# A nanobody against the putative acyl-CoA thioesterase YneP

The starting design was a nanobody set against the strands and an adjoining loop of YneP, a putative acyl-CoA thioesterase from Bacillales. All structures and outcomes described here were computed, and none was measured in the laboratory.

Target sequence: MLTTESKLRVRYSETDQMSIVHHSEYVKWFEVGRTDYIRELDQTYADIEKAGFYLPVINVNVSYKSPAKYDEFIIIKSSIAEYNGVRIKFFYQAVRESDGEVLAEGSSEHCWTTTAMRPVKLSKAWPELHHILLKNMEE

Starting nanobody: QVQLQESGGGLVQPGGSLRLSCAASGSISDDNSRGWYRQAPGKQREPVAISVDEDIYLYAEPVKGRFTISRDNAQNKVYLQMNSLKPEDTAVYYCWLADFDTDTESWGQGTQVTVSS

Backbone model:
């Protein structure tokens, strides 16, 4: 199973007056993790669009466990949790680099569509990417 | 051969509601998507609401929070509940189905929705 790591430094603009990261920033961090995961598959969102596809977000779920603070380094661990050819679910963990503490966990669910919002089954529409996704879920 | 028949269109005042229904006849595999598209005069047909499967739904931005798609698999129907209708929603609404096992796509004949005072 492929798990990617994305290293982020908490920026001042992401924190409140008490130097605590605002809860909404985790969704943006998970997006960074997902983007890096897709790059590990030799793709970008731009490449996907050029191929005629979108990957719209259906939902995002975040569980907050411990606060992150300004100037800390955060590792976003990203992996595919579920994939059935039409829809894909990612799993994320935000971990403080210095001590390994899990700060948040989450998931996002997406479906594969054409640029006209038509659902597609990747096994027919883009067989090579379909097999790459399945391979990276094994184990 | 799948045939789709829309019903429930009509004339409604702004702020009103309509419920569109689409009955499907013929053999449909379990692996299918269904939905609604619309076409206003002089414009291209655009997606409105898609039931990817029984669990996942997609909505076009202009209709989010106002329109709801649902399925009735026992009656082989799909519905579009349209609330808080605006003049901009005036269009012919088409029922749509994709069968992923047979790699086929079906369209209804369309039903007119007109939002006008």
């Amino acid at each position: 199973m492929l798990t990617t790591e994305s290293k982020l430094r908490v920026r001042y603009s992401e924190t409140d007056q008490m130097s605590i990261v605002h809860h909404s920033e985790y969704v943006k961090w998970f997006e960074v993790g997902r983007t890096d995961y897709i790059r590990e598959l030799d793709q970008t969102y731009a490449d996907i669009e050029k191929a005629g596809f979108y990957l719209p977000v259906i939902n995002v779920n975040v569980s907050y466990k411990s606060p992150a603070k300004y100037d800390e380094f955060i590792i976003i661990k990203s992996s595919i949790a579920e994939y059935n050819g039409v829809r894909i679910k990612f799993f994320y963990q935000a971990v403080r680099e210095s001590d390994g503490e899990v700060l948040a966990e989450g998931s996002s669910e997406h479906c594969w569509t054409t640029t006209a919002m038509r659902p597609v089954k990747l096994s027919k529409a883009w067989p090579e990417l379909h097999h790459i996704l399945l391979k990276n879920m094994e184990e | 051969q799948v045939q789709l028949q829309e019903s429930g269109g009509g004339l409604v005042q702004p702020g009103g509601s309509l419920r569109l229904s689409c009955a499907a006849s013929g053999s449909i595999s379990d692996d299918n998507s269904r939905g609604w598209y619309r076409q206003a005069p002089g414009k291209q047909r655009e997606p409105v609401a898609i039931s990817v499967d029984e669990d996942i739904y997609l909505y076009a931005e202009p209709v989010k929070g106002r329109f709801t798609i649902s399925r009735d698999n026992a009656q082989n129907k799909v519905y579009l509940q349209m609330n808080s209708l605006k003049p901009e929603d005036t269009a012919v609404y088409y029922c749509w189905l994709a069968d992923f096992d047979t790699d086929t796509e079906s369209w209804g004949q369309g039903t007119q929705v007109t939002v006008s005072s």

Numbering runs sequentially along each chain, without an antibody scheme. The nanobody's Ser33, Ile50, Val52, Trp96 and Phe100 gathered around target Pro119, while Ile56 and Leu58 of CDR2 lay against target Ile58. Its acidic residues formed salt bridges: Asp31 with target Lys121, Asp53 and Asp55 with target Arg87, Asp103 with target Lys124, and Glu105 with target Arg118. Each variant was made from the best design so far, the baseline, and compared with it.

## 1. Position 58

Methionine in place of Leu58 gave a much higher predicted affinity and became the baseline. Both side chains touched target Ile58 and Cys111, but methionine exchanged target Met117 for Pro56. Its flexible, unbranched chain may have fitted this nonpolar patch better. Nanobody Tyr37 also gained a hydrogen bond to the backbone of target Met117, while Asp55 lost its salt bridge.

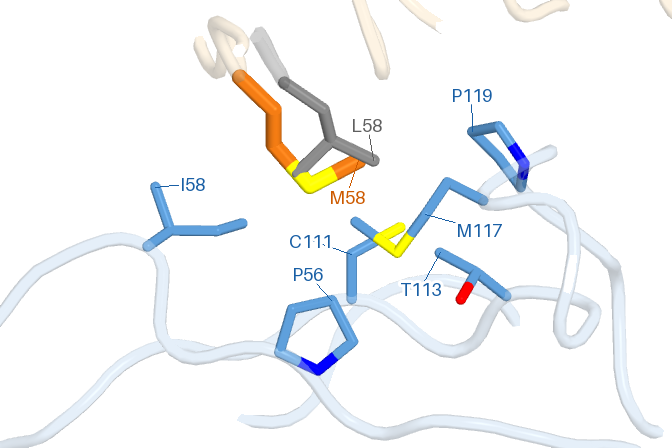
Methionine (orange) in place of Leu58 (gray), with target Pro56, Ile58, Cys111 and Met117 among the residues in blue. Dashes in these pictures mark polar contacts in a single prediction; the description keeps to bonds found in a majority of the models.

## 2. Positions 50 and 96

With glycine in place of Ile50 and aspartate in place of Trp96, predicted affinity was far lower. Both original residues had rested on target Pro119, and the variant could not be placed reliably. Stripping nonpolar surface from around the proline was a plausible cause.

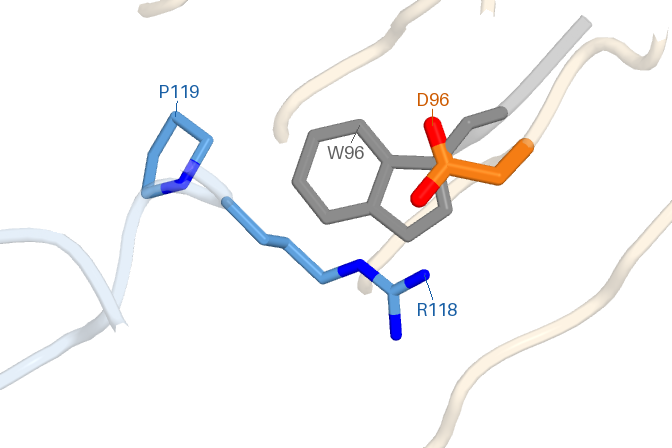
Aspartate in place of Trp96, beside target Arg118 and Pro119.

## 3. Positions 33, 50 and 103

Asparagine in place of Ser33, leucine in place of Ile50 and histidine in place of Asp103 lowered predicted affinity sharply. The mutations altered two neighbors of target Pro119 and removed the acid paired with target Lys124. No dependable complex emerged to show which mattered.

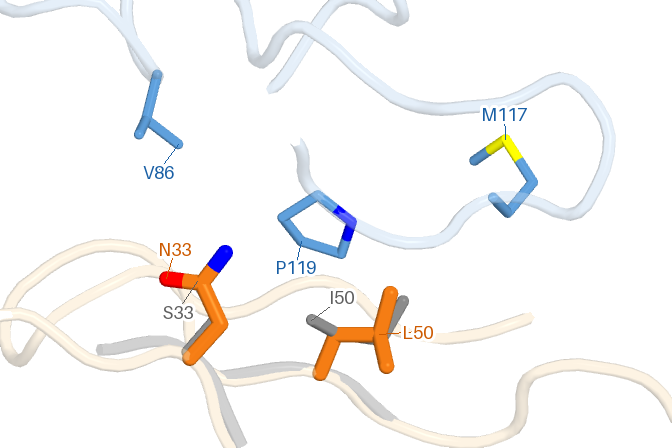
Leucine in place of Ile50 and asparagine in place of Ser33, overlaid on the baseline pose near target Val86, Met117 and Pro119.

## 4. Positions 52 and 103

Leucine in place of Val52, together with alanine in place of Asp103, left predicted affinity much lower. Leucine kept valine's contacts with target Arg87 and Cys111 and reached Pro119, which nanobody Ser33 released. Alanine gave up the salt bridge to target Lys124. Either crowding near the proline or the lost charge could have been responsible.

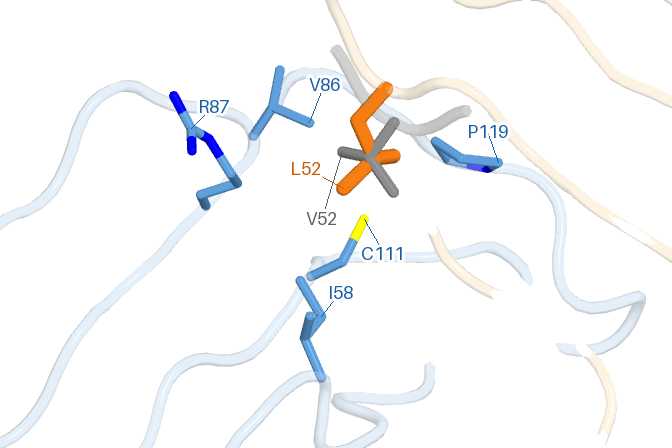
Leucine in place of Val52, near target Arg87, Cys111 and Pro119.

## 5. Position 32

The variant with tyrosine in place of Asn32 had a far lower predicted affinity. Neither residue made steady contact with the target, but nanobody Asp31 lost its salt bridge, Tyr37 its hydrogen bond, and Trp107 its contact with target Arg118. The bulky ring may have acted indirectly by reshaping CDR1.

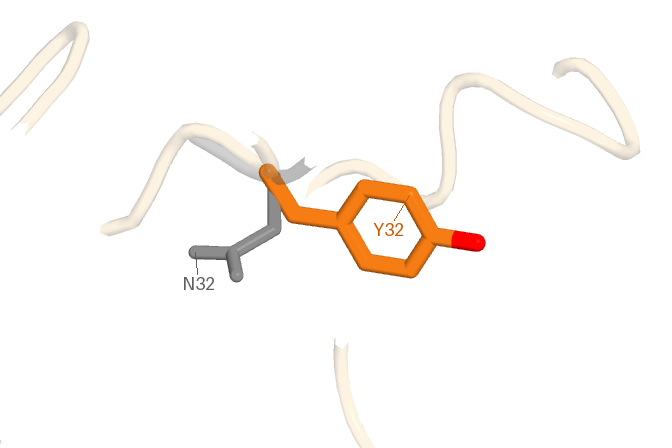
Tyrosine in place of Asn32, with no target residue near enough to show.

## 6. Positions 53, 56 and 105

Serine in place of Asp53, leucine in place of Ile56 and isoleucine in place of Glu105 produced a lower predicted affinity. Serine offered target Arg87 a hydrogen bond instead of a salt bridge, and isoleucine only grazed target Arg118. Leucine added a contact with target Glu109, and nanobody Asp55 regained its bridge, but losing two acids probably outweighed these gains.

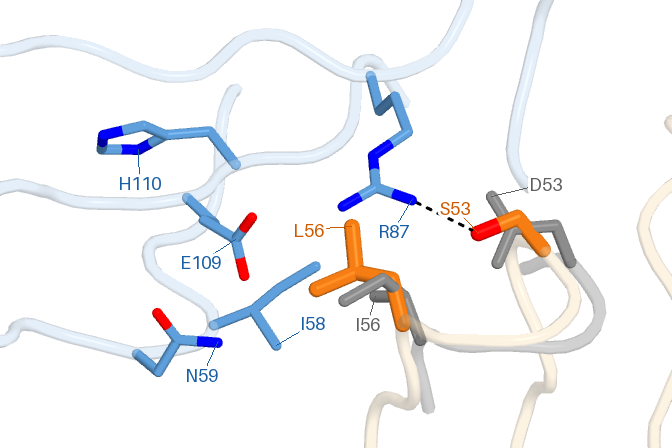
Leucine in place of Ile56 and serine in place of Asp53, near target Ile58, Arg87 and Glu109.

## 7. Position 57

Phenylalanine in place of Tyr57 left predicted affinity essentially unchanged, and the baseline stood. Either ring merely brushed target Ile58, suggesting that the hydroxyl contributed little.

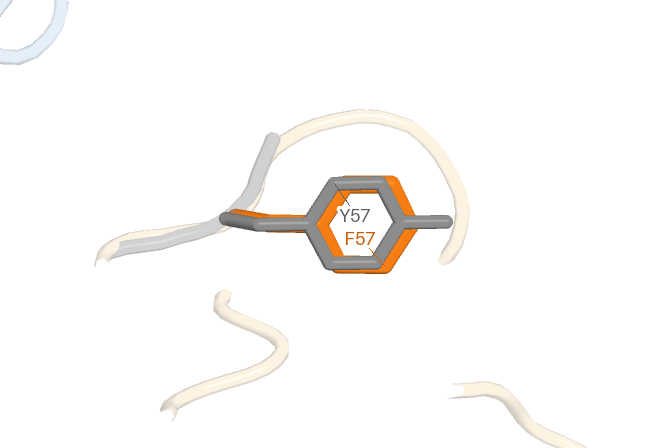
Phenylalanine in place of Tyr57, with no target residue close enough to draw.

## 8. Positions 53 and 58

With methionine in place of Asp53 and tryptophan in place of Met58, predicted affinity fell far lower, and no convincing arrangement was found. The first mutation removed the charge facing target Arg87. The second put a rigid ring where methionine had met target Pro56, Ile58 and Cys111, possibly overfilling the space.

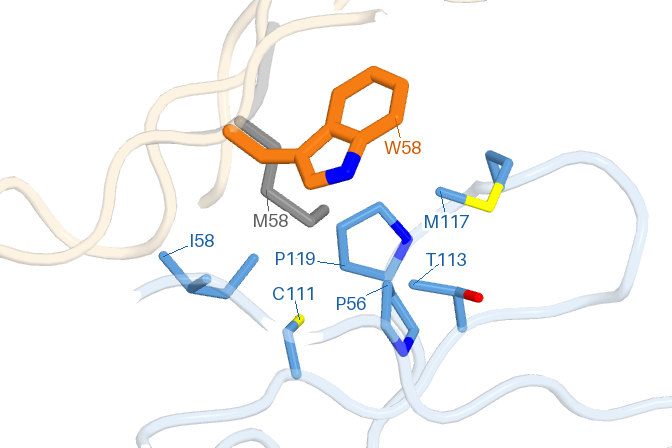
Tryptophan in place of Met58, near target Pro56, Ile58, Cys111 and Met117.

## 9. Positions 57 and 100

Pairing phenylalanine in place of Tyr57 with leucine in place of Phe100 lowered predicted affinity. Phe100 had spanned target Val86, Pro119, Val120 and Lys121, whereas leucine reached only Val86. Because the mutation at 57 was neutral alone, losing the broad aromatic face at 100 was the likely cause.

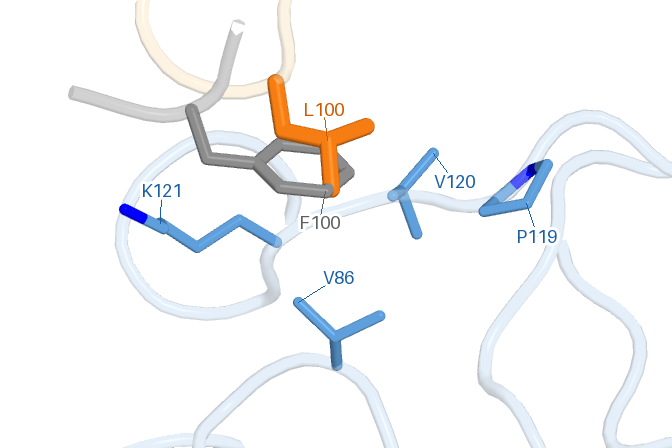
Leucine in place of Phe100, with target Val86, Pro119, Val120 and Lys121.

## 10. Positions 33, 56 and 103

This variant carried methionine in place of Ser33, threonine in place of Ile56 and glutamate in place of Asp103, and its predicted affinity was much lower. The local contacts explained little: methionine added target Val86, threonine traded packing for a hydrogen bond to target Arg87, and glutamate preserved the salt bridge. Elsewhere, nanobody Trp96 and Trp107 both came away from target Arg118, which may have contributed.

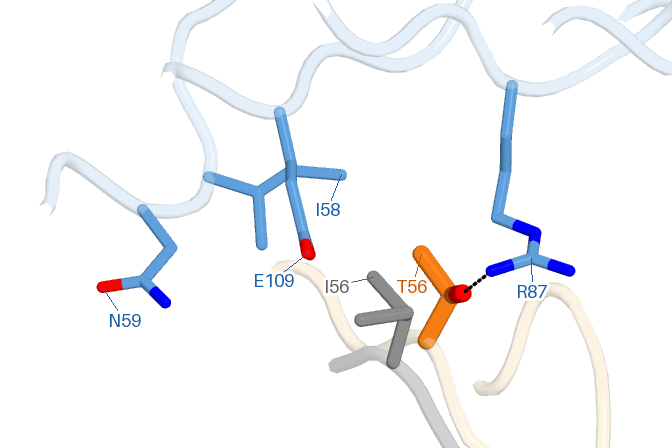
Threonine in place of Ile56, near target Ile58, Asn59, Arg87 and Glu109.

## 11. Positions 96, 100 and 103

Lysine in place of Trp96, isoleucine in place of Phe100 and glutamate in place of Asp103 drove predicted affinity far lower. The nanobody's placement became uncertain. Two rings that had covered target Pro119 were gone, and the lysine may have been repelled by target Arg118.

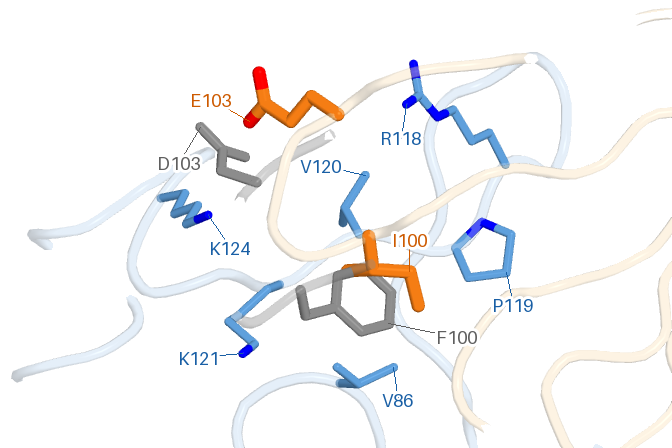
Isoleucine in place of Phe100 and glutamate in place of Asp103, near target Val86, Pro119, Lys121 and Lys124.

## 12. Positions 50 and 105

Arginine in place of Ile50 and glutamine in place of Glu105 resulted in a much lower predicted affinity, without a trustworthy model of the complex. A positive charge replaced a nonpolar contact with target Pro119, and target Arg118 lost its acidic partner. Both mutations seemed ill suited to this basic loop.

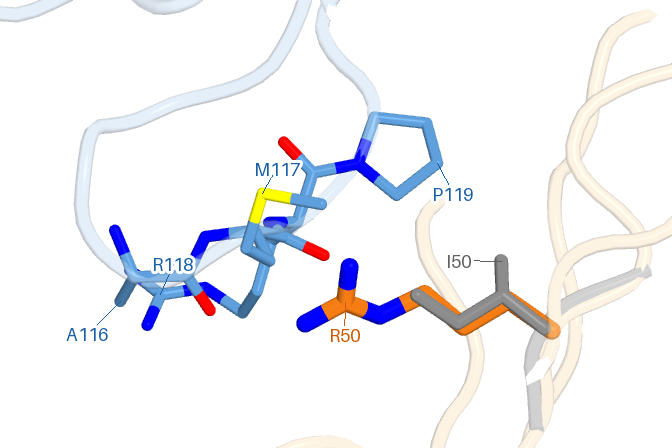
Arginine in place of Ile50, overlaid on the baseline pose near target Ala116, Met117, Arg118 and Pro119.

## 13. Positions 56, 57 and 98

With leucine in place of Ile56, phenylalanine in place of Tyr57 and leucine in place of Ala98, predicted affinity was higher, and all three entered the baseline. Leu56 added target Glu109 to its contacts with Ile58 and Arg87, while Phe57 stayed peripheral. Unlike alanine, Leu98 reached target Arg118, whose side chain has a nonpolar stem. Nanobody Met58 gained target Thr113 and Pro119, although Tyr37 and Ser33 lost contacts. The added packing probably helped, but no single mutation could be credited.

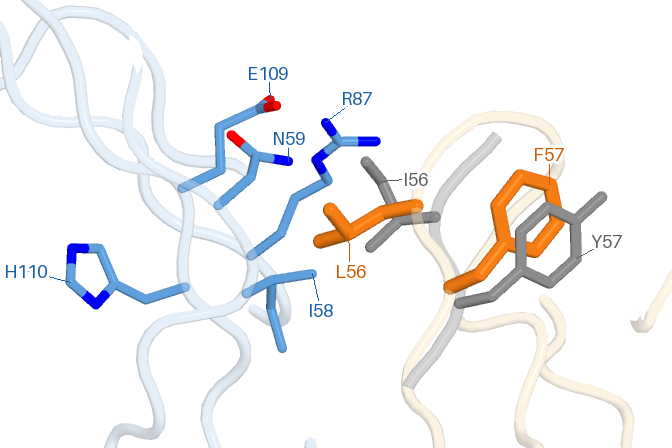
Leucine in place of Ile56 and phenylalanine in place of Tyr57, near target Ile58, Arg87 and Glu109.

## 14. Positions 33, 100 and 103

Tyrosine in place of Ser33, isoleucine in place of Phe100 and asparagine in place of Asp103 gave a far lower predicted affinity and no reliable placement. Ser33 and Asp103 had only skimmed the target in this baseline, so losing Phe100's extensive contacts was a likely factor. Added bulk at 33 or lost charge at 103 could also have counted.

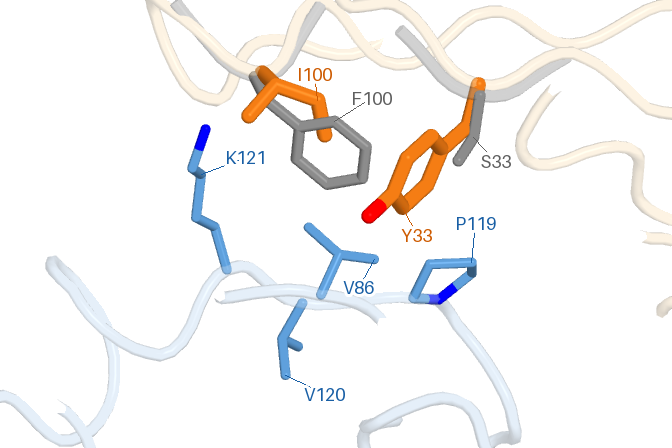
Isoleucine in place of Phe100 and tyrosine in place of Ser33, overlaid on the baseline pose near target Val86, Pro119, Val120 and Lys121.

## 15. Positions 31, 55 and 105

Combining glutamate in place of Asp31, tyrosine in place of Asp55 and glutamine in place of Glu105 made predicted affinity lower. Glu31 kept the bridge to target Lys121, and position 55 remained marginal to target Arg87. The clearest loss, and the probable cause, was the salt bridge to target Arg118, which neutral glutamine could not form.

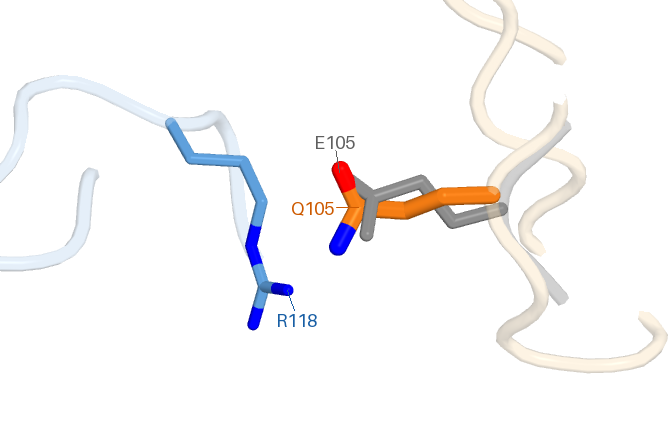
Glutamine in place of Glu105, beside target Arg118.

## 16. Positions 55 and 105

Threonine in place of Asp55 and aspartate in place of Glu105 yielded a higher predicted affinity, and both were retained. Threonine hydrogen-bonded to target Arg87, which Asp55 had scarcely reached. The shorter acid at 105 gave up packing against target Arg118 but kept the salt bridge. Nanobody Pro47, Ile50 and Met58 also settled onto target Met117, suggesting that the two mutations together allowed a closer fit.

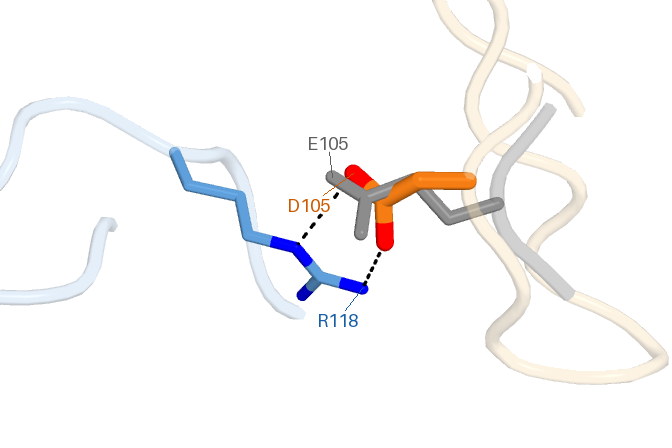
Aspartate in place of Glu105, beside target Arg118.

## The resulting design and the target's preferences

Variant 16 was the best overall, with a much higher predicted affinity than the start. It carried the new residues Thr55, Leu56, Phe57, Met58, Leu98 and Asp105.

Final nanobody: QVQLQESGGGLVQPGGSLRLSCAASGSISDDNSRGWYRQAPGKQREPVAISVDETLFMYAEPVKGRFTISRDNAQNKVYLQMNSLKPEDTAVYYCWLLDFDTDTDSWGQGTQVTVSS

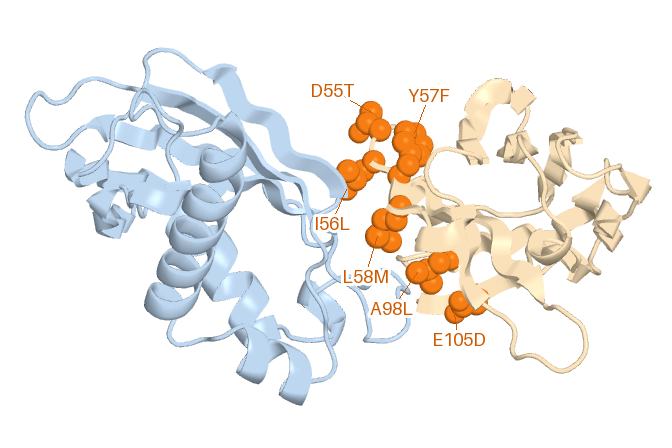
The final complex, with the target pale blue, the nanobody pale orange and side chains that differ from the start as orange spheres.

The predictions favored a nonpolar center around target Pro119, built from nanobody Ile50, Trp96, Leu98, an aromatic ring at 100 and a flexible methionine at 58. Nanobody Val52 and Leu56 extended this packing onto the target's strands. Around the center, the predictions favored acidic or polar partners for the target's basic residues: Asp53 and Thr55 for target Arg87, Asp31 for target Lys121, and Asp103 and Asp105 for target Arg118.

They disfavored tyrosine at nanobody position 32 and aliphatic replacements for Phe100. On the less certain evidence of combined mutations, they also disfavored neutralizing the acids at 53, 103 or 105, putting charges at 50 or 96, and enlarging Ser33, Val52 or Met58.